Designing a minibinder for a bacterial Roadblock/LAMTOR2 domain-containing protein

Target sequence: MELQETQEYLKNNLSGFIACAVVDTEHGMPLVATSIDPNLDLSVPSGFFTEAFLAAVRAFEMTDWGVLREVLIPGDPNTVVMFSLKDGAYYQNICVSSKTPLGMVRAVFNKIRKDLEKELP

Starting binder sequence: GIEITEENKEENLRKLAEENGVPYEEVLEIYEKLEKKMKKVSDTIPTALIVIPAGDHFYSLYRRKDLKTGKFKYYMKVARRRRRHQ

Computed backbone of the complex, before any changes:
Amino acid sequence: MELQETQEYLKNNLSGFIACAVVDTEHGMPLVATSIDPNLDLSVPSGFFTEAFLAAVRAFEMTDWGVLREVLIPGDPNTVVMFSLKDGAYYQNICVSSKTPLGMVRAVFNKIRKDLEKELP
Amino acid sequence: GIEITEENKEENLRKLAEENGVPYEEVLEIYEKLEKKMKKVSDTIPTALIVIPAGDHFYSLYRRKDLKTGKFKYYMKVARRRRRHQ
Repeated sequence: MELQETQEYLKNNLSGFIACAVVDTEHGMPLVATSIDPNLDLSVPSGFFTEAFLAAVRAFEMTDWGVLREVLIPGDPNTVVMFSLKDGAYYQNICVSSKTPLGMVRAVFNKIRKDLEKELP
Repeated sequence: GIEITEENKEENLRKLAEENGVPYEEVLEIYEKLEKKMKKVSDTIPTALIVIPAGDHFYSLYRRKDLKTGKFKYYMKVARRRRRHQ
């Protein structure tokens, strides 16, 4: 499954889907992104989300509390989940309605995680 | 990003090459790879971004649906690969 196909899978299988992107944390650059909103520029918020994600990674490293797996940012009306990929070298950003069950987001993402990681440079 | 149309493609790809200090032929080759990948994206997806890293640069193609016309507009960007943090 090519990288862009993994993102279409998320859009097609998540109720309340808004947008998603796979981000290279080293450069703060999205590699792919998909949105149902034609006016949303998916490159603009990536810098801020990357700062939040890397701060969480650093916090886990500094405290020795284990390996960061995800960052959850519940909002109103939308929720963002960032899933760590390749030990924080990348992350999958997913924006969904806050009404979407979080367990659904995790289950759907985990169906494509391995295919997604194979496509990362 | 710079808009890419059938009419301005060569002109704007050459502009991107000049602005970024990369050969036009490299920009064109990567644009064609990006276009081929973007054609696989379903027309029901109004906004999509695809990026190919190559050498010291990221090459991106952005597609969005213009709600007034229902047609897609395409934008290309070339940016140097720079570490976000020291």

All structures and outcomes described here are computed predictions, unverified by measurement.

1. Q: True or false: relative to the starting binder, V51A with R84F is predicted to favor binding. A: True, by a wide margin, and both changes are kept. In the binder's tail, R84 forms a salt bridge with target E51. F84 gives that up but lies against target H27, G28, G47, T50, E51 and L54, keeping the backbone hydrogen bond to E26. On the binder's first strand, A51 holds target L31 as valine does. The ring's fit against the target helix is the likelier cause, though the changes are not separated.

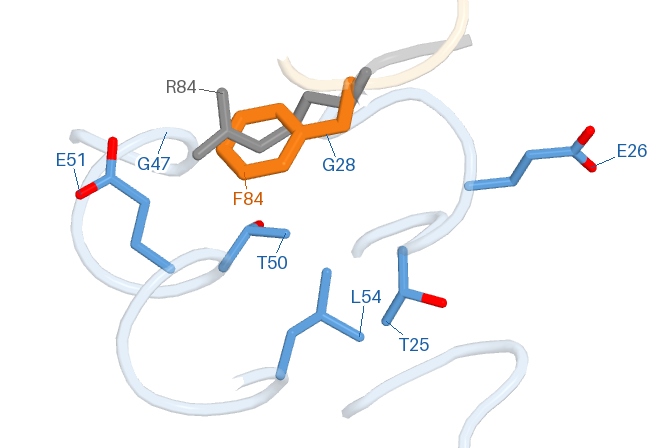
R84F, with the old side chain gray, the new one orange, and target residues including G47, T50, E51 and L54 blue. These views use one predicted model apiece and draw its polar contacts as dashes; the text goes by what most predictions agree on, which may be fewer bonds.

2. Q: Could you tell me whether K40Y with R83H is likely to hurt the interaction? A: Yes, the prediction is far worse than for the best design so far. Binder K40, on the second helix, loses its salt bridge to target E2, as does nearby K37, and the tyrosine only grazes target E8. In the tail, H83 gains a hydrogen bond to target E26. Losing positive charge beside these glutamates may be the cost, but either change could be responsible.

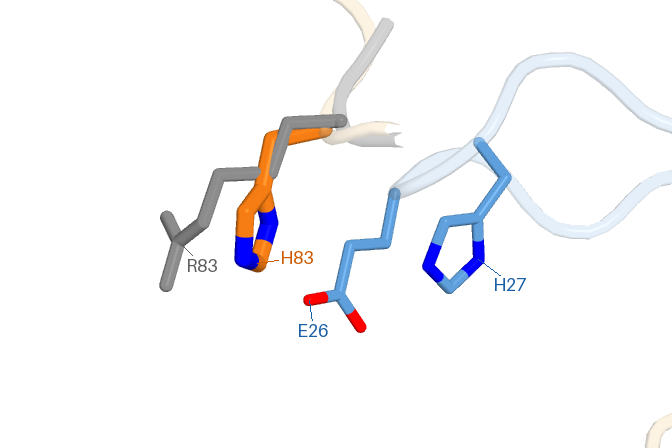
R83H beside target E26 and H27.

3. Q: So if I introduce F58Y and R81E, does predicted binding go down? A: Yes, it drops sharply. Binder F58, on the second strand, rests against target D24, H27, M29 and L31, while R81 in the tail meets target H27. The mutant cannot be placed reliably on the target, so its contacts are unknown. A hydroxyl might suit this partly greasy patch poorly, or nearby acidic residues might repel the glutamate.

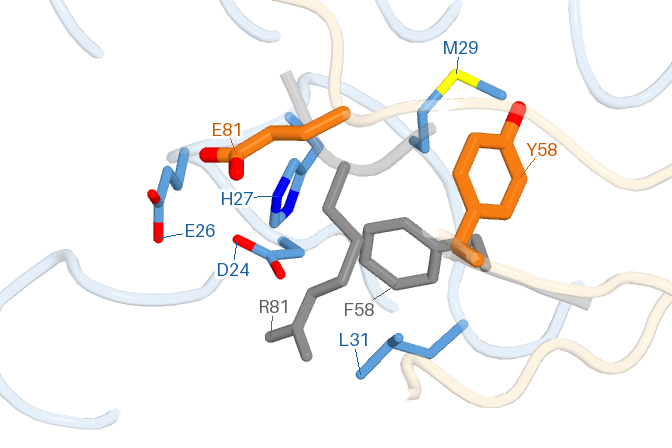
F58Y and R81E with target D24, E26, H27, M29 and L31.

4. Q: Up, down or flat: how does the K40N, V41D mutant affect modelled binding? A: Down, steeply. The changes remove the lysine that pairs with target E2 and the loop valine that leans on target Q4. No dependable bound arrangement emerges. One plausible reading is that a more negative binder surface sits badly near target E2 and E8.

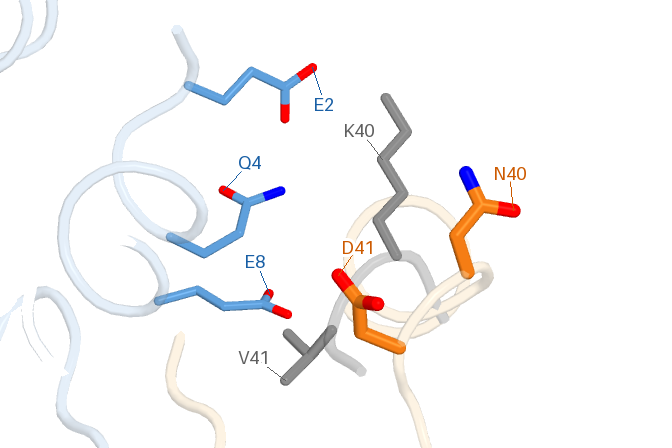
K40N and V41D laid onto the earlier design's pose, near target E2, Q4 and E8.

5. Q: True or false: relative to the best design so far, T44D with Y62Q is expected to favor binding. A: True, and both are carried forward. Binder loop residue T44 only brushes target K11, whereas D44 forms a salt bridge with it. On the second strand, Y62 hardly reaches target L40, but Q62 hydrogen bonds to target D41 and the backbone of L42. Binder L49 also settles against target L42 and S43, although binder K37 loses its bridge to target E2. Both new side chains find polar partners, so either may contribute.

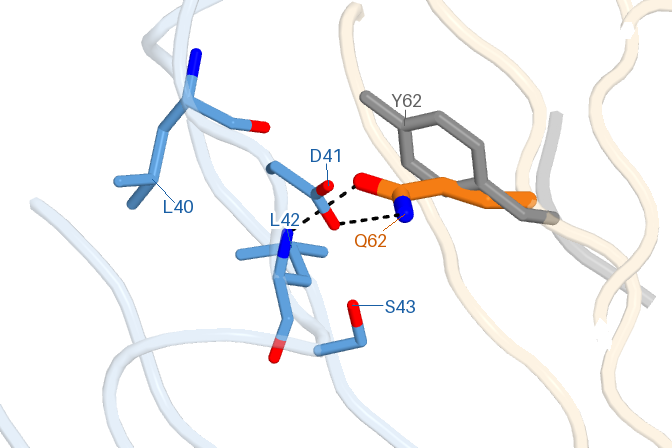
Y62Q beside target L40, D41, L42 and S43.

6. Q: Would you mind telling me whether F58P is likely to hurt the interaction? A: Yes, it is predicted to hurt badly. Proline still touches target H27 and M29, but binder F84 loses its backbone hydrogen bond to target E26, and binder T47 its packing against target S35. Proline has no backbone NH and fits strands poorly, so it probably distorts the binder's sheet.

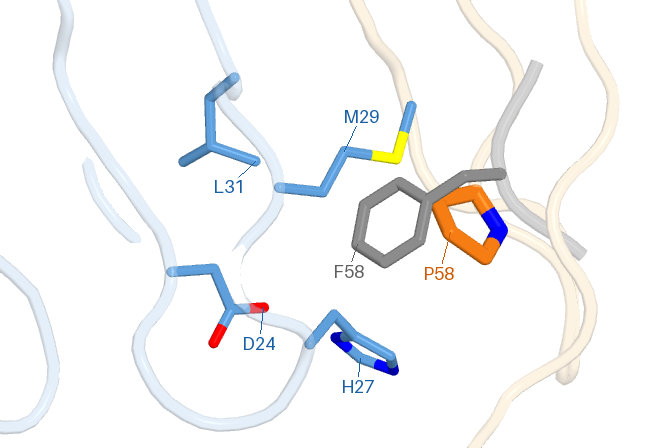
F58P with target D24, H27, M29 and L31.

7. Q: If I introduce I50A and F58L, does computed binding go down? A: Yes, a long way. On the first strand, I50 lightly touches target Q4 and L31, and alanine keeps only the latter. L58 retains target M29 but loses H27. Both side chains shrink, which may loosen packing at the interface or within the binder.

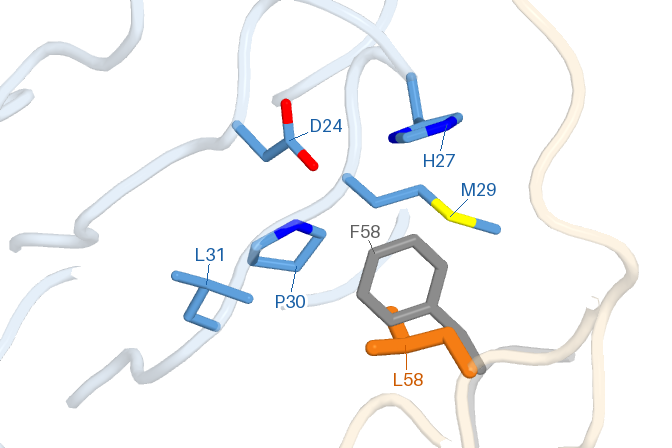
F58L with target H27, M29 and their neighbors.

8. Q: Answer with up, down or flat: how does L49Q affect predicted binding? A: Far down. Binder L49, on the first strand, nestles among target P30, L42 and S43. Glutamine keeps the backbone hydrogen bond to target A33 but loses that packing, and binder Q62 loses much of its hold on target D41 and L42. This lone change suggests that the site needs a largely hydrophobic side chain.

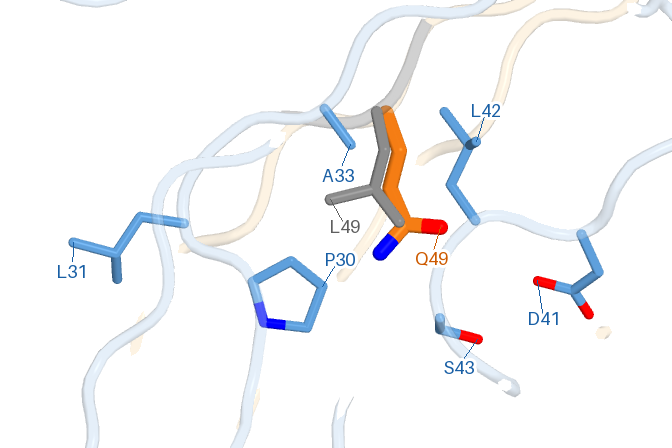
L49Q among target P30, A33, L42 and S43.

9. Q: True or false: K40Q is predicted to favor binding. A: False; modelled binding is about the same, and K40 stays. In the best design so far, this lysine only skims target E2 and E8, and glutamine does likewise. Its charge seems dispensable here, which cautions against blaming that charge alone for mutants 2 and 4.

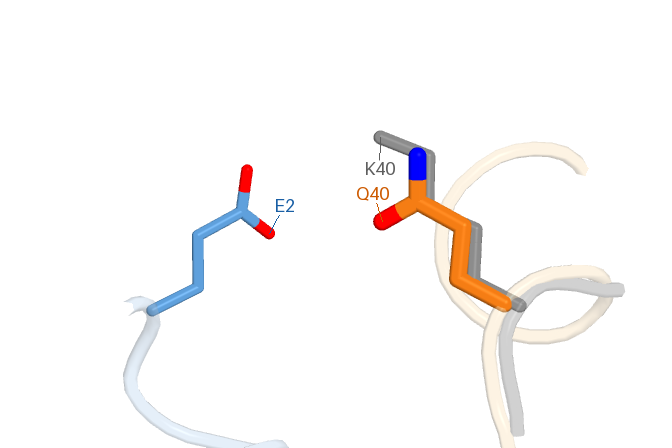
K40Q near target E2.

10. Q: Could you let me know whether H85N is likely to hurt the interaction? A: No, it is actually predicted to help, and it is kept. H85, in the binder's tail, makes glancing contact with target E51 and L54, while N85 has no lasting contact with the target. Binder T47 also loses its packing against target S35. The contacts do not explain the gain.

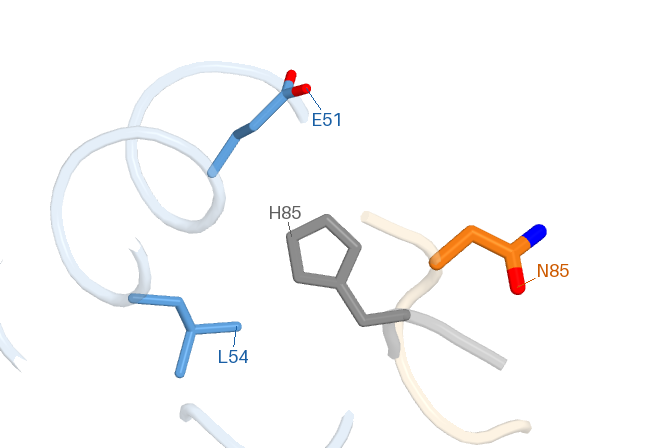
H85N near target E51 and L54.

11. Q: So with L67M, does predicted binding go down? A: No, it holds steady, and L67 stays. Leucine and methionine both rest on target P38 from a binder loop. They are similar in size and greasiness, and the proline ring apparently accepts either.

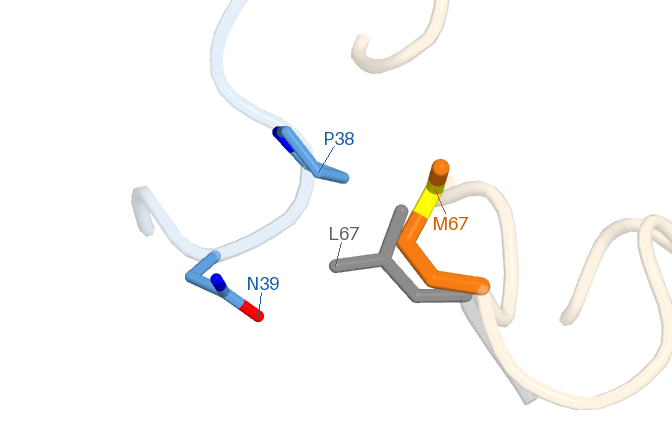
L67M beside target P38 and N39.

12. Q: Up, down or flat: what does P46V with L49Y do to modelled binding? A: Flat, so neither is kept. V46, just before the binder's first strand, covers target I36 and P38 as proline does. Y49 keeps leucine's contacts, adds packing against target L31, V32 and A33, and hydrogen bonds to the backbone of target P30. Its ring seems to supply the nonpolar surface that glutamine lacks, yet the extra contacts bring no net gain in this pairing.

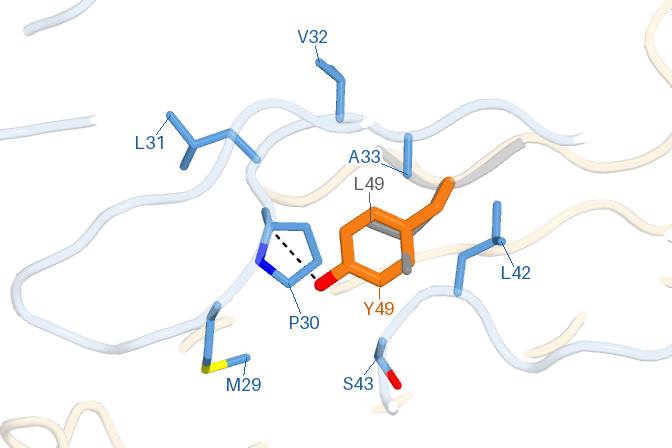
L49Y among target P30, L31, V32, A33, L42 and S43.

13. Q: True or false: P46A with F84R is expected to favor binding. A: False; it is predicted to disfavor it strongly. Binder A46 still meets target I36 and P38 and adds a backbone hydrogen bond to S35. R84 keeps the backbone bond to target E26, but of the ring's broad footprint only target L54 remains. Together with mutant 1, this points to the value of F84, although neither mutant tests it alone.

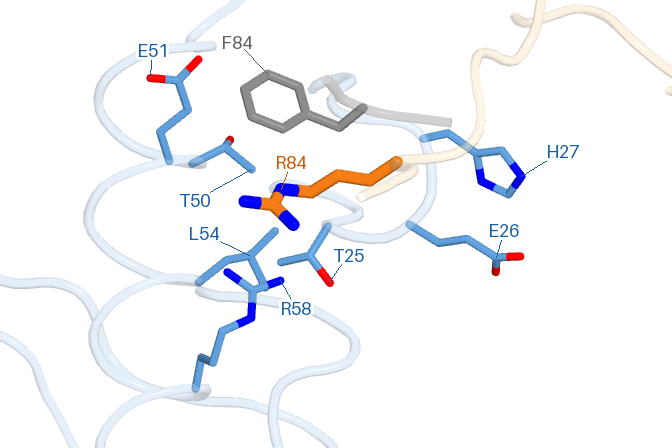
F84R with target E26, H27, T50, E51 and L54.

14. Q: May I ask whether I45T is likely to hurt the interaction? A: No, the prediction stays about the same, and I45 remains. This binder loop residue lies against target E8, K11 and T34. Threonine loses T34 but hydrogen bonds to E8 and K11, while binder I50 gains contact with target Q4. The new contacts may simply offset the lost packing.

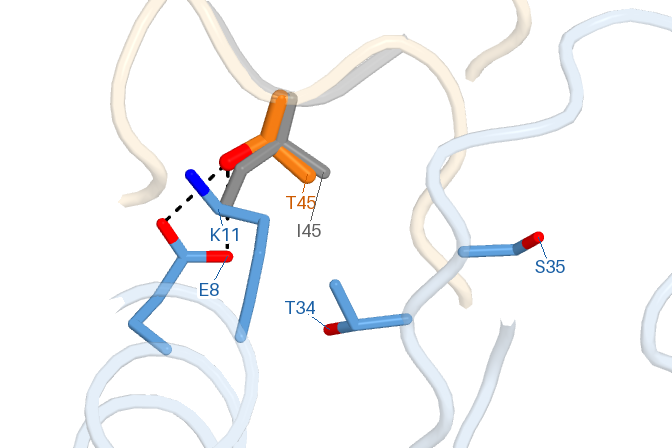
I45T with target E8, K11, T34 and S35.

15. Q: So if I introduce F58I and K68E, does computed binding go down? A: Yes, it drops. Binder I58 touches target M29, as F58 does at this stage, and loop position 68 has no stable target contact with either charge. The contacts leave the loss unexplained, though it fits a preference for phenylalanine at 58.

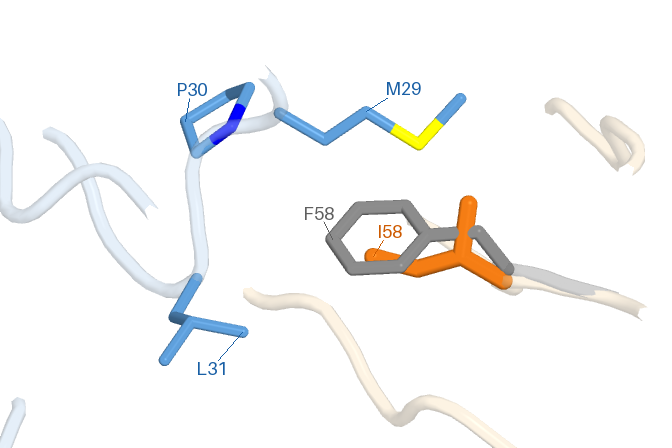
F58I beside target M29, P30 and L31.

16. Q: Up, down or flat: how does A48I with A79I affect predicted binding? A: Down. These alanines, on the binder's first and third strands, scarcely reach the target. I48 now presses on target T34 and I79 on target M29, and the binder's second helix gains contacts with target E2 and Q4. However, binder D44 loses its salt bridge to target K11, I45 its contact with target T34, and T47 its hydrogen bond to target D37. The added bulk may shift the binder away from these partners.

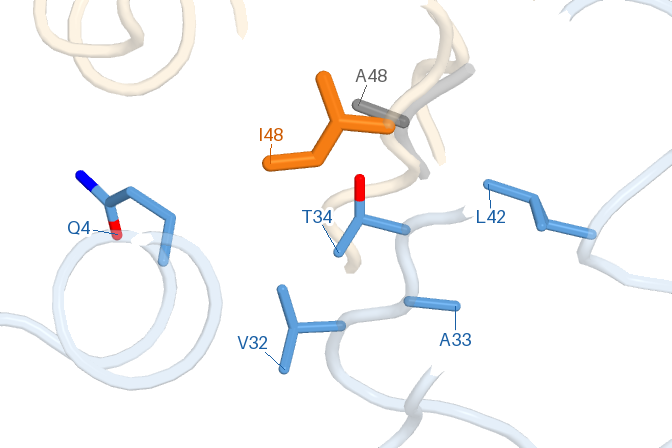
A48I with target Q4, V32, A33, T34 and L42.

17. Q: True or false: I50H with R64N is predicted to favor binding. A: False; the prediction is far worse. Both strand positions begin with only faint contacts. H50 gains a hydrogen bond to target Q4, N64 bonds to the backbone of target P38, and binder K77 engages target D41 and S43. Meanwhile binder Q62 trades target D41 for the backbone of L40, and binder A51 loses its packing against target L31. The new polar contacts appear to displace more useful ones.

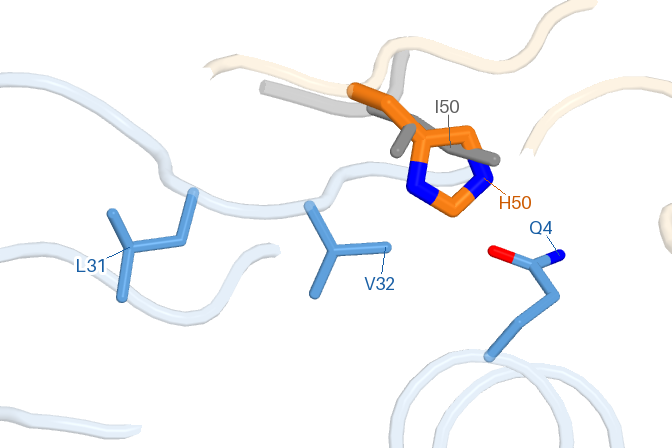
I50H beside target Q4, L31 and V32.

The best design overall is mutant 10, which carries T44D, V51A, Y62Q, R84F and H85N. It is predicted to bind far better than the start, with a confidently modelled interface.

Final sequence: GIEITEENKEENLRKLAEENGVPYEEVLEIYEKLEKKMKKVSDDIPTALIAIPAGDHFYSLQRRKDLKTGKFKYYMKVARRRRFNQ

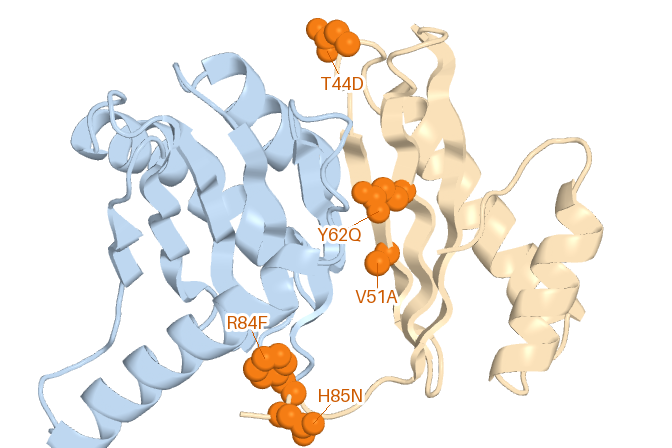
The final complex, with the target pale blue, the binder pale orange, and side chains that differ from the start as orange spheres.

The predictions favor a binder whose first strand pairs with the target's, through backbone hydrogen bonds from binder T47, L49 and A51 to target S35, A33 and L31. Binder position 49 needs substantial nonpolar surface against target P30 and L42, from leucine or apparently tyrosine. Phenylalanine is favored at 58, over target M29, and at 84, against the target helix from G47 to L54. Among polar residues, the favored choices are aspartate at 44, facing target K11, and glutamine at 62, facing target D41 and L42. Much of this evidence comes from paired changes. Asparagine is preferred to histidine at 85 for no visible reason, while glutamine at 40, threonine at 45 and methionine at 67 are tolerated.

The predictions argue against proline at binder position 58 and glutamine at 49. Less certainly, they disfavor acidic residues at 41 and 81, extra bulk at 48 and 79, and new hydrogen bonds that come at the expense of established contacts.